# Nanobody mutations at a helical site on ArsD

A surface that mixes acidic and polar side chains with a few exposed hydrophobic ones poses a chemical problem: a binder must cover the greasy spots while replacing the hydrogen bonds that polar groups lose when water leaves. Here that surface was a largely helical patch on ArsD, an arsenite efflux transporter metallochaperone from Bacillaceae.

Target: MKIDIFDPAMCCATGVCGPSVDPVLTRVANTIFLLEKRGIDIHRYNLTNDTEAFISNTTIQKLLDEKGSDALPATIVDGELVKEGTYPTNEEFARWSNVNEKDLIVETPSSKTTGIDLNSLKK

Starting nanobody: QLQLVESGGGLVQAGGSLRLSCTASGSTRIMGWFRQGPGKEREFVASIFSFSGMTYYVDSVKGRFTISRDNAKNTLYLQMNSLKSEDTAVYYCAAVPAGSDEGEFHWGKGTRVTVSS

A model of the two together, with the target as the first chain:
Amino acid sequence: MKIDIFDPAMCCATGVCGPSVDPVLTRVANTIFLLEKRGIDIHRYNLTNDTEAFISNTTIQKLLDEKGSDALPATIVDGELVKEGTYPTNEEFARWSNVNEKDLIVETPSSKTTGIDLNSLKK
Amino acid sequence: QLQLVESGGGLVQAGGSLRLSCTASGSTRIMGWFRQGPGKEREFVASIFSFSGMTYYVDSVKGRFTISRDNAKNTLYLQMNSLKSEDTAVYYCAAVPAGSDEGEFHWGKGTRVTVSS
């Protein structure tokens, strides 16, 4: 199982480098990190820094020649184009990687654990 | 089968300009320029897609080099301005044939560019 994501030209893949947070880029970066931790072969290419990878991939060559940069981002799973123009959802990532979608969700900081506090442990 | 013939190389002083040309014998999906400096590996310089017309450049040449093509003549150009000694290399025209399933580049024989200080 191999997932290759071809990003458009951008200076920041995490979504937190500009004046505001991009929640789609932040989610994608987190999902890729979690999948990497599970041993999934997933890699991300940046059009600005990895240009040769774009022009050497036959699928991406054809996509860029036919539709231009508007076709990015593009996702390839085991050599097959499965997504273009947008990033995959966590459901799609989970399905391709054979992982549970719930394992790709980061807990929000507003949630607090009520079953573990200092008073409970001290008794 | 696809043949690529480069021309336009030569000796130029730093800060000068040079224009490379490459004529292809058939239709291409992408054409580009690569270069190999003394004792270095071949590196990507610039490319242009045949249908979309999109261009890409390595960072070290952005703003100085311009890739273009004449579709009617099947001819690729590289306008090189503000040349630096680091640009000294053999420049190779490269292209992927329009009907290629493998997407592999075919290569010209190269044209030498020497930038003197």
């Amino acid at each position: 199982m191999k997932i290759d994501i071809f990003d458009p030209a951008m200076c920041c893949a995490t979504g937190v480098c500009g004046p505001s947070v991009d929640p789609v880029l932040t989610r994608v970066a987190n999902t890729i990190f979690l999948l990497e931790k599970r041993g999934i072969d997933i890699h991300r290419y940046n059009l600005t820094n990895d240009t040769e990878a774009f022009i050497s991939n036959t699928t991406i060559q054809k996509l860029l020649d036919e539709k231009g940069s508007d076709a990015l981002p593009a996702t390839i799973v085991d050599g097959e184009l499965v997504k273009e123009g947008t990033y995959p959802t966590n459901e799609e990532f989970a399905r391709w990687s054979n992982v549970n979608e719930k394992d790709l969700i980061v807990e929000t900081p507003s949630s607090k654990t009520t079953g573990i506090d200092l008073n409970s442990l001290k008794k | 089968q696809l043949q690529l013939v480069e021309s336009g190389g030569g000796l130029v002083q730093a800060g000068g300009s040079l224009r490379l040309s490459c004529t292809a014998s058939g239709s291409t999906r992408i054409m580009g320029w690569f270069r190999q400096g003394p004792g270095k590996e071949r590196e990507f310089v610039a490319s242009i897609f045949s249908f979309s017309g999109m261009t890409y450049y390595v960072d070290s040449v952005k703003g100085r080099f311009t890739i273009s093509r004449d579709n009617a003549k099947n001819t690729l150009y590289l306008q090189m301005n503000s040349l630096k000694s680091e640009d000294t290399a053999v420049y190779y025209c490269a292209a992927v044939p329009a009907g290629s399933d493998e997407g592999e580049f075919h290569w010209g024989k190269g044209t030498r560019v020497t930038v003197s200080s």

Every structure and effect on binding described here was computed, not measured. Residues are numbered sequentially along each chain, not by an antibody scheme. Each mutation was made in the nanobody, starting from the best design so far, and was compared with that design.

## 1. Phe105→Leu

The starting nanobody could not be placed reliably on ArsD, so Phe105 had no assignable contacts. Leucine was predicted to be harmful. The mutant's placement was also uncertain, leaving the loss unexplained.

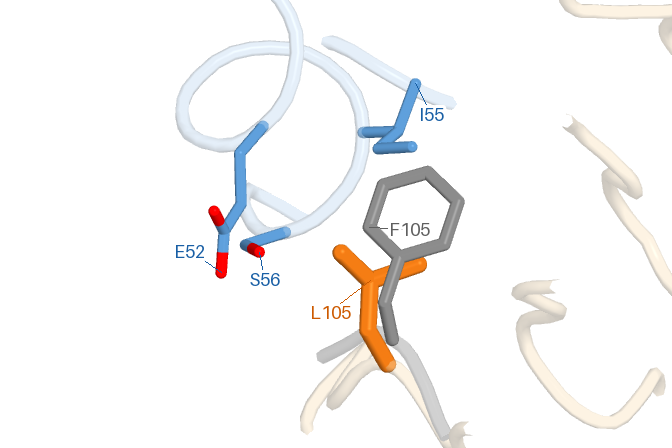
Phe105→Leu near target Glu52, Ile55 and Ser56, with the old binder overlaid on the new pose (old side chain gray, new orange, target residues blue). The close-ups each come from a single predicted structure, whose polar contacts are dashed; the text counts only contacts that most of the models share.

## 2. Ser52→Ala

Ser52 likewise had no dependable partners. Computed binding went down with alanine. The pose remained unsettled, so the missing hydroxyl could not be tied to any contact.

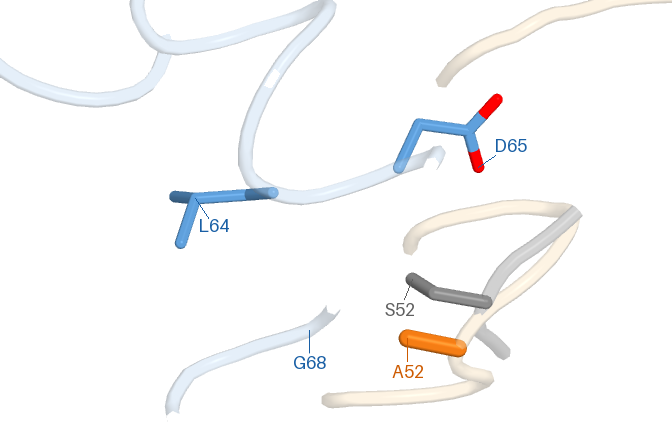
Ser52→Ala with target Leu64, Asp65 and Gly68.

## 3. Phe49→Leu

What Phe49 touched was unknown. The leucine mutant was predicted to bind worse, and no trustworthy geometry emerged to show why.

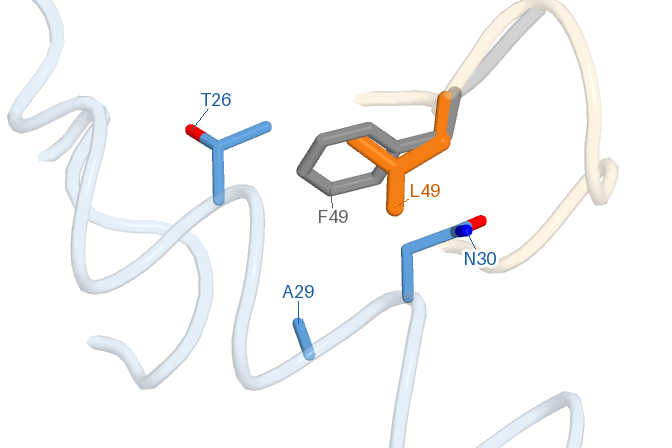
Phe49→Leu near target Thr26, Ala29 and Asn30, with the old binder overlaid on the new pose.

## 4. Val96→Ser

The contacts of Val96 were also undefined. Predicted affinity decreased with the smaller, polar serine. This complex was too uncertain to interpret.

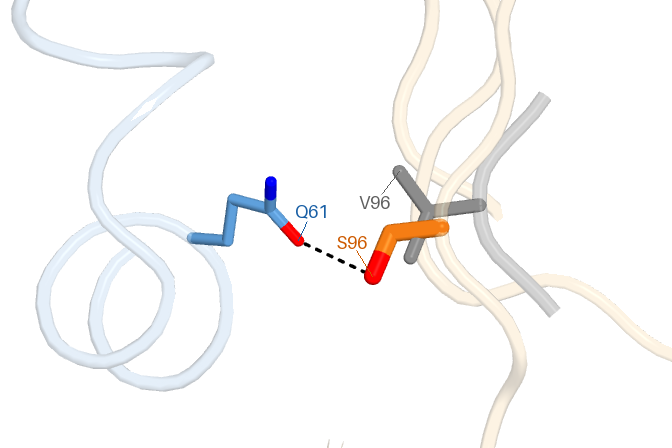
Val96→Ser beside target Gln61.

## 5. Glu102→Asp

Glu102, in the third binding loop (CDR3), had no established partner. With aspartate, predicted affinity increased, and the mutation was carried forward. The nanobody now took a credible pose, with the Asp102 backbone hydrogen-bonded to target Thr58. Keeping the charge on a shorter side chain may have helped the loop settle.

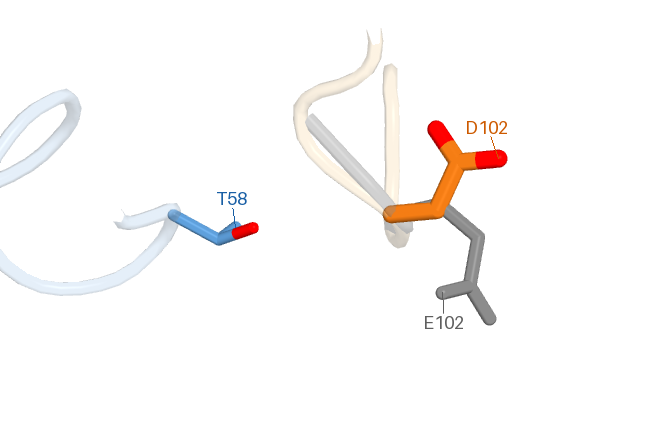
Glu102→Asp beside target Thr58.

## 6. Phe51→Arg

Phe51, in CDR2, rested against target Asp65 and hydrogen-bonded to it through its backbone. Computed binding went up sharply with arginine, which was kept. Arg51 made the same contacts, while binder Ser52 lost a backbone bond to that aspartate. The contacts did not explain the gain, but a positive charge plausibly suited the target's acidic Asp65 and Glu66.

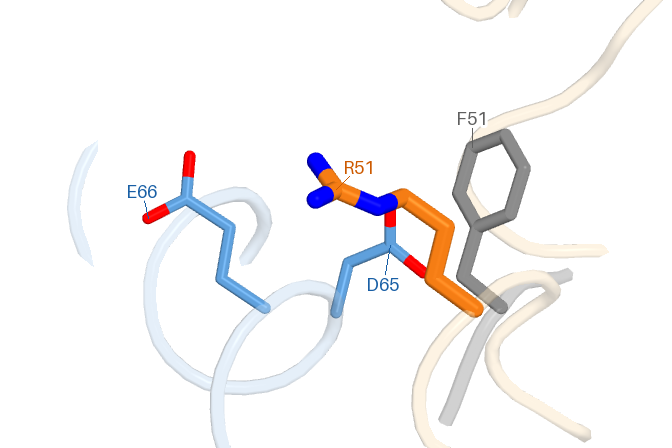
Phe51→Arg with target Asp65 and Glu66.

## 7. Arg51→Tyr

Arg51 held target Asp65 through packing and a backbone hydrogen bond. Tyrosine was predicted to be very harmful. It preserved these contacts, while elsewhere some formed and binder Met54 left target Leu47 and Leu64. Both aromatic residues thus fared far worse than arginine, supporting a role for charge.

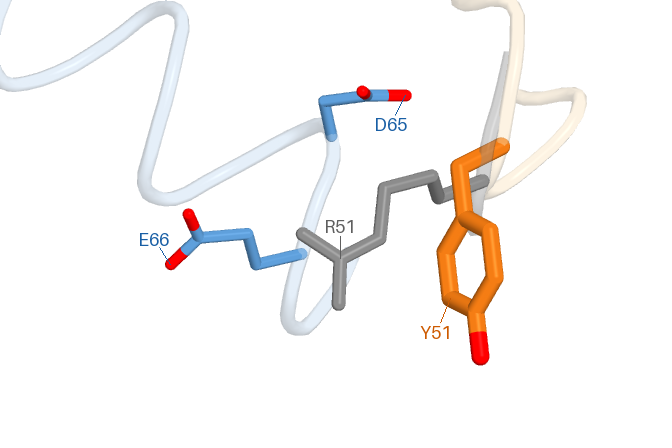
Arg51→Tyr with target Asp65 and Glu66.

## 8. Phe105→Leu

In the best design so far, Phe105 lay against target Ile55. Predicted affinity decreased with leucine. Leu105 still reached Ile55, but probably covered it less fully than the ring, and binder Met54 lost contact with target Leu47.

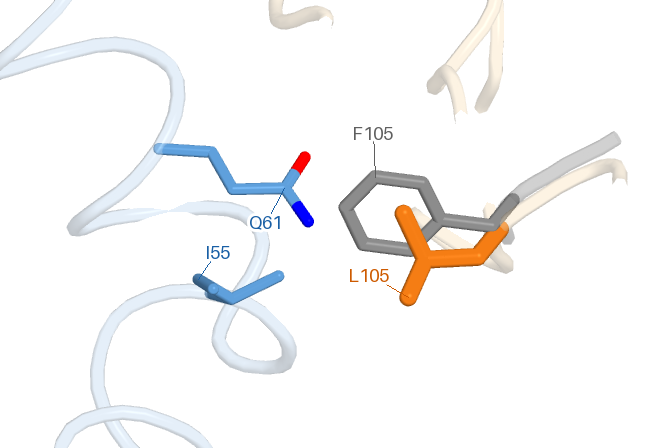
Phe105→Leu with target Ile55 and Gln61.

## 9. Val96→Tyr

Val96, early in CDR3, touched target Gln61. The tyrosine mutant was predicted to bind worse. Tyr96 also reached target Thr58, and binder Asp101 gained a salt bridge to target Lys62. However, the backbone bonds from binder Asp102 and Gly103 disappeared, suggesting that the bulky ring displaced the loop.

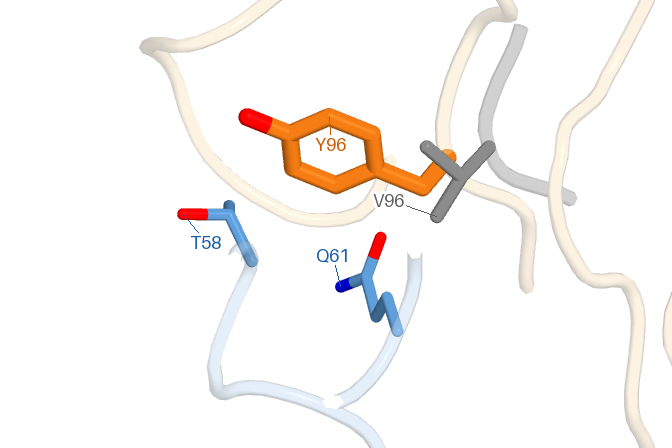
Val96→Tyr with target Thr58 and Gln61.

## 10. Ser52→Tyr

Ser52 sat against target Asp65 and hydrogen-bonded to the target backbone at Leu64 and Asp65. Computed binding went down with tyrosine. The new side chain lay along target Glu66, Lys67 and Gly68 and bonded to the Glu66 backbone, but binder Ser50 and Arg51 lost their backbone bonds to Asp65. A small residue probably let CDR2 sit closer.

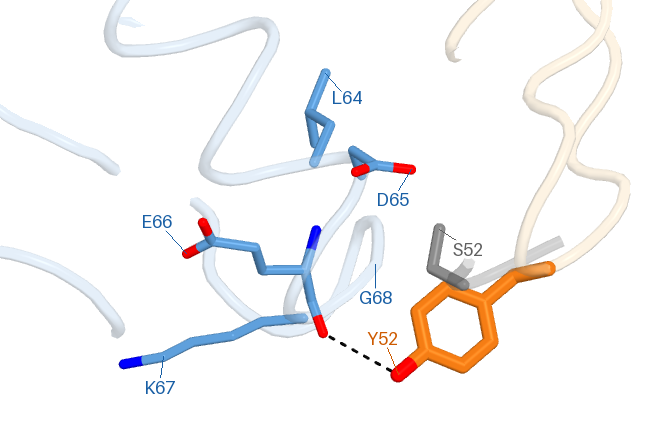
Ser52→Tyr with target residues Leu64 through Gly68.

## 11. Gly103→Gln

Gly103, in CDR3, used its backbone to hydrogen-bond to target Gln61. Predicted affinity decreased steeply with glutamine. The nanobody could no longer be placed with confidence, perhaps because the loop needed glycine's small size or flexibility.

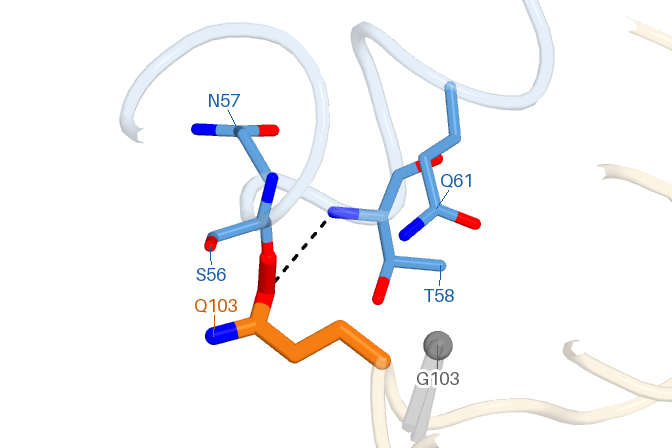
Gly103→Gln with target Ser56, Asn57, Thr58 and Gln61.

## 12. Met54→Glu

Met54, in CDR2, contacted target Leu47, Leu64, Gly68 and Ser69. Glutamate was predicted to be helpful and was carried forward. Glu54 gave up the leucines, stayed against Gly68 and Ser69, and hydrogen-bonded to that serine's backbone and side chain. This polar match likely contributed, as may new packing by binder Ile30, Phe44 and Phe49.

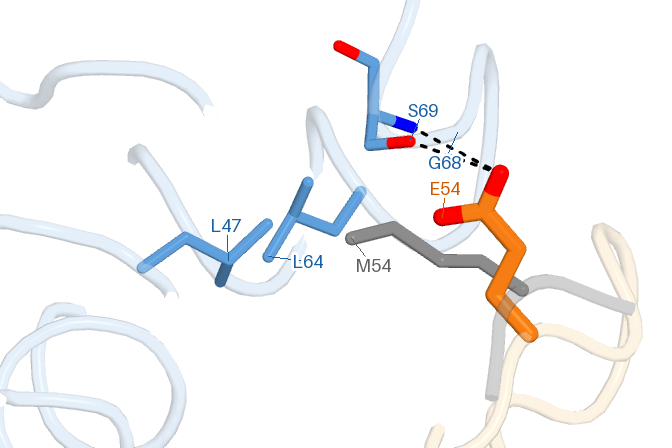
Met54→Glu with target Leu47, Leu64, Gly68 and Ser69.

## 13. Gly103→His

Gly103 still made its backbone bond to target Gln61. The histidine mutant was predicted to bind far worse. His103 only grazed target Thr58, and binder Asp102 lost its bond to that threonine, consistent with a side chain distorting the loop.

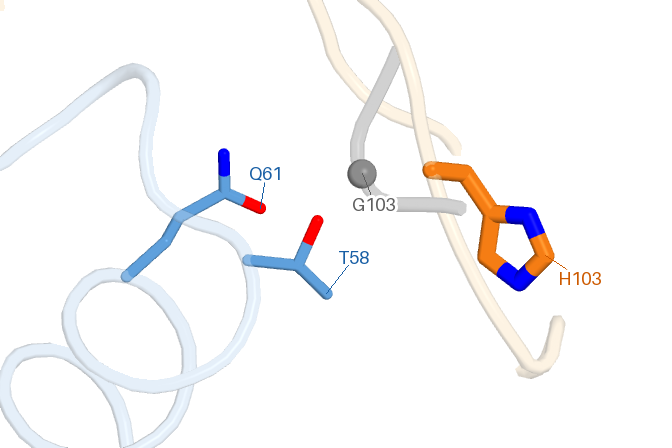
Gly103→His with target Thr58 and Gln61.

## 14. Phe105→Leu

With Glu54 in the binder, Phe105 still leaned on target Ile55. This time leucine was predicted to be strongly harmful. The Ile55 contact survived, but binder Phe34 replaced Phe44 against target Glu52, and binder Arg51 left target Glu66. The larger ring may have helped to seat the whole interface.

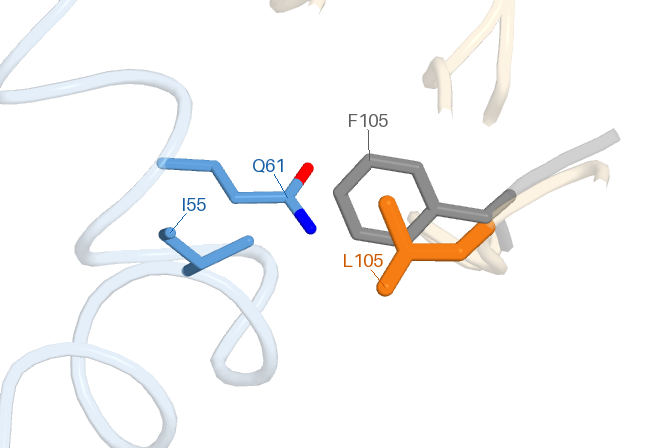
Phe105→Leu beside target Ile55 and Gln61.

## 15. Glu54→Arg

Glu54 lay against target Gly68 and Ser69, hydrogen-bonding to the latter. Computed binding went down sharply when the charge was reversed. Arg54 still touched Gly68 but bonded instead to the target backbone at Leu64 and Asp65, and binder Arg29 lost its packing against target Gln61 and Lys62. As a hydrogen-bond donor, arginine probably could not replace the carboxylate at Ser69.

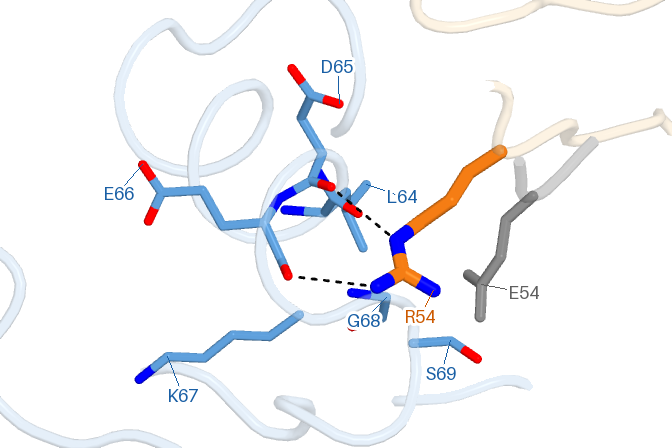
Glu54→Arg with target residues Leu64 through Ser69.

## 16. Thr55→Pro

Thr55 had no lasting contact with ArsD. Proline was predicted to be harmless but was not adopted. It found no steady partner either, which likely explains the tolerance.

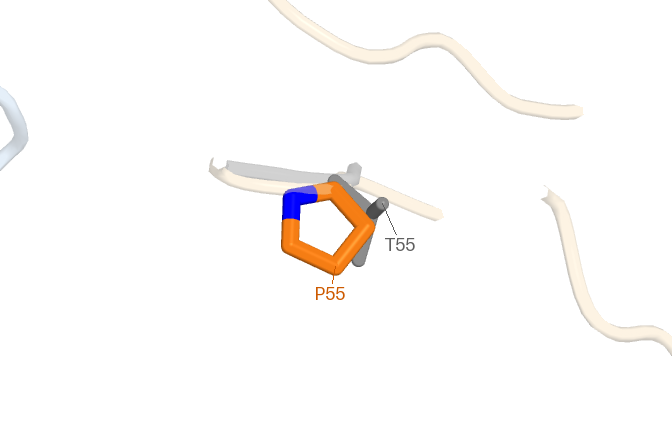
Thr55→Pro, with no target residue near enough to draw.

## 17. Ser50→Tyr

Ser50 hydrogen-bonded through its backbone to target Asp65. Predicted affinity was essentially unchanged with tyrosine, and serine stayed. Tyr50 made the same bond, which apparently depended little on the side chain.

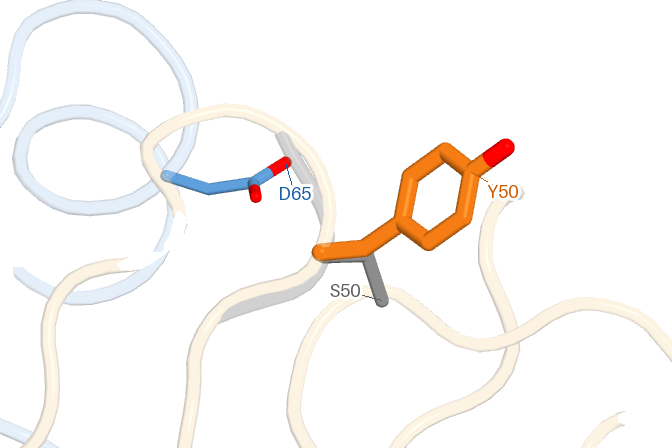
Ser50→Tyr beside target Asp65.

## 18. Gly103→Thr

The Gly103 backbone linked CDR3 to target Gln61. Threonine caused a large decrease in predicted affinity. Thr103 touched and hydrogen-bonded to target Thr58 instead, while binder Asp102 lost its own bond there. Like the other replacements, it probably disturbed a loop shape that glycine allowed.

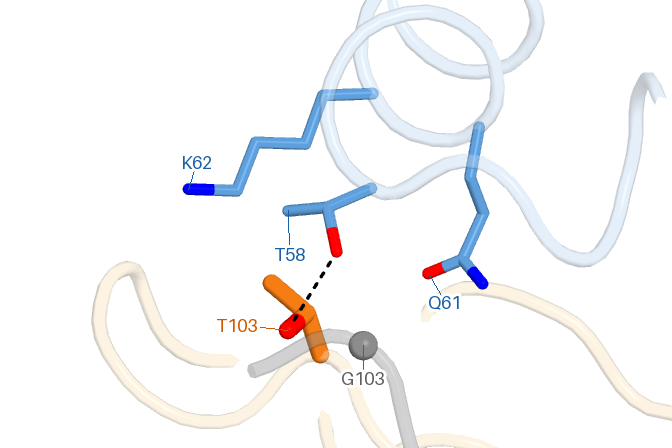
Gly103→Thr with target Thr58, Gln61 and Lys62.

## 19. Ser50→Arg

Ser50 engaged target Asp65 only through its backbone. Computed binding held about level with arginine, which was not kept. The bond persisted, although binder Phe44 and Arg51 lost contact with target Glu52 and Glu66, respectively. The benefit of positive charge near Asp65 seemed to depend on its exact position.

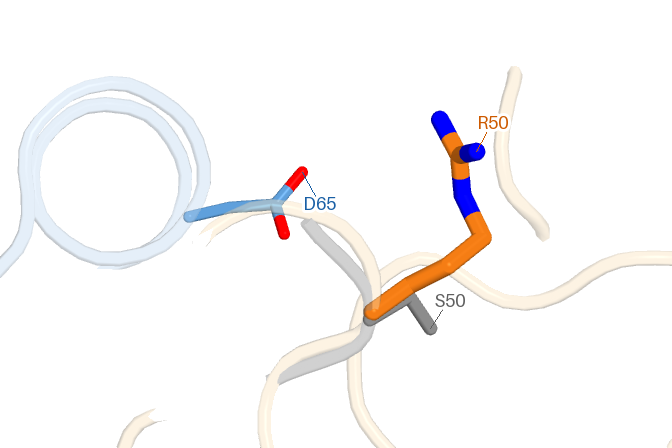
Ser50→Arg beside target Asp65.

## The resulting design

Mutant 12 was the best overall, combining Glu102→Asp, Phe51→Arg and Met54→Glu. It was predicted to bind far better than the start, and its interface was modelled with confidence.

Final nanobody: QLQLVESGGGLVQAGGSLRLSCTASGSTRIMGWFRQGPGKEREFVASIFSRSGETYYVDSVKGRFTISRDNAKNTLYLQMNSLKSEDTAVYYCAAVPAGSDDGEFHWGKGTRVTVSS

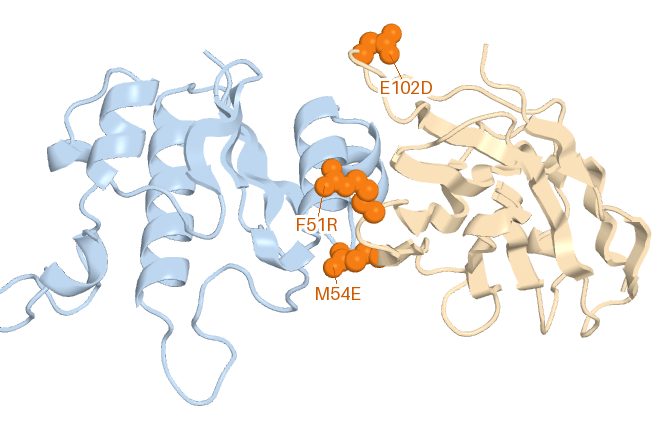
The final complex, with ArsD pale blue, the nanobody pale orange and the side chains that differ from the start as orange spheres.

## What ArsD wants from a binder

The predictions favored two loops whose backbones bonded to the target's helical surface. In CDR2, binder residues 50 to 52 held target Asp65. The preferred side chains were a positive arginine at 51, a small serine at 52 and a hydrogen-bond-accepting glutamate at 54, facing target Ser69. In CDR3, the short Asp102 and Gly103 engaged target Thr58 and Gln61, and the compact Val96 was preferred to serine or tyrosine.

Aromatic residues supplied packing around target Ile55, where binder Phe105 consistently outperformed leucine. Binder Phe49 was also preferred to leucine, though only while the pose was uncertain. The binder's Arg29, Ile30, Phe44 and Tyr56 contacted ArsD but were never varied, whereas its positions 50 and 55 tolerated the replacements tried.

The predictions argued against replacing glycine at 103, against aromatic rings at 51, 52 or 96, and against arginine at 54. Above all, they disfavored new side-chain contacts that came at the cost of the loops' backbone hydrogen bonds.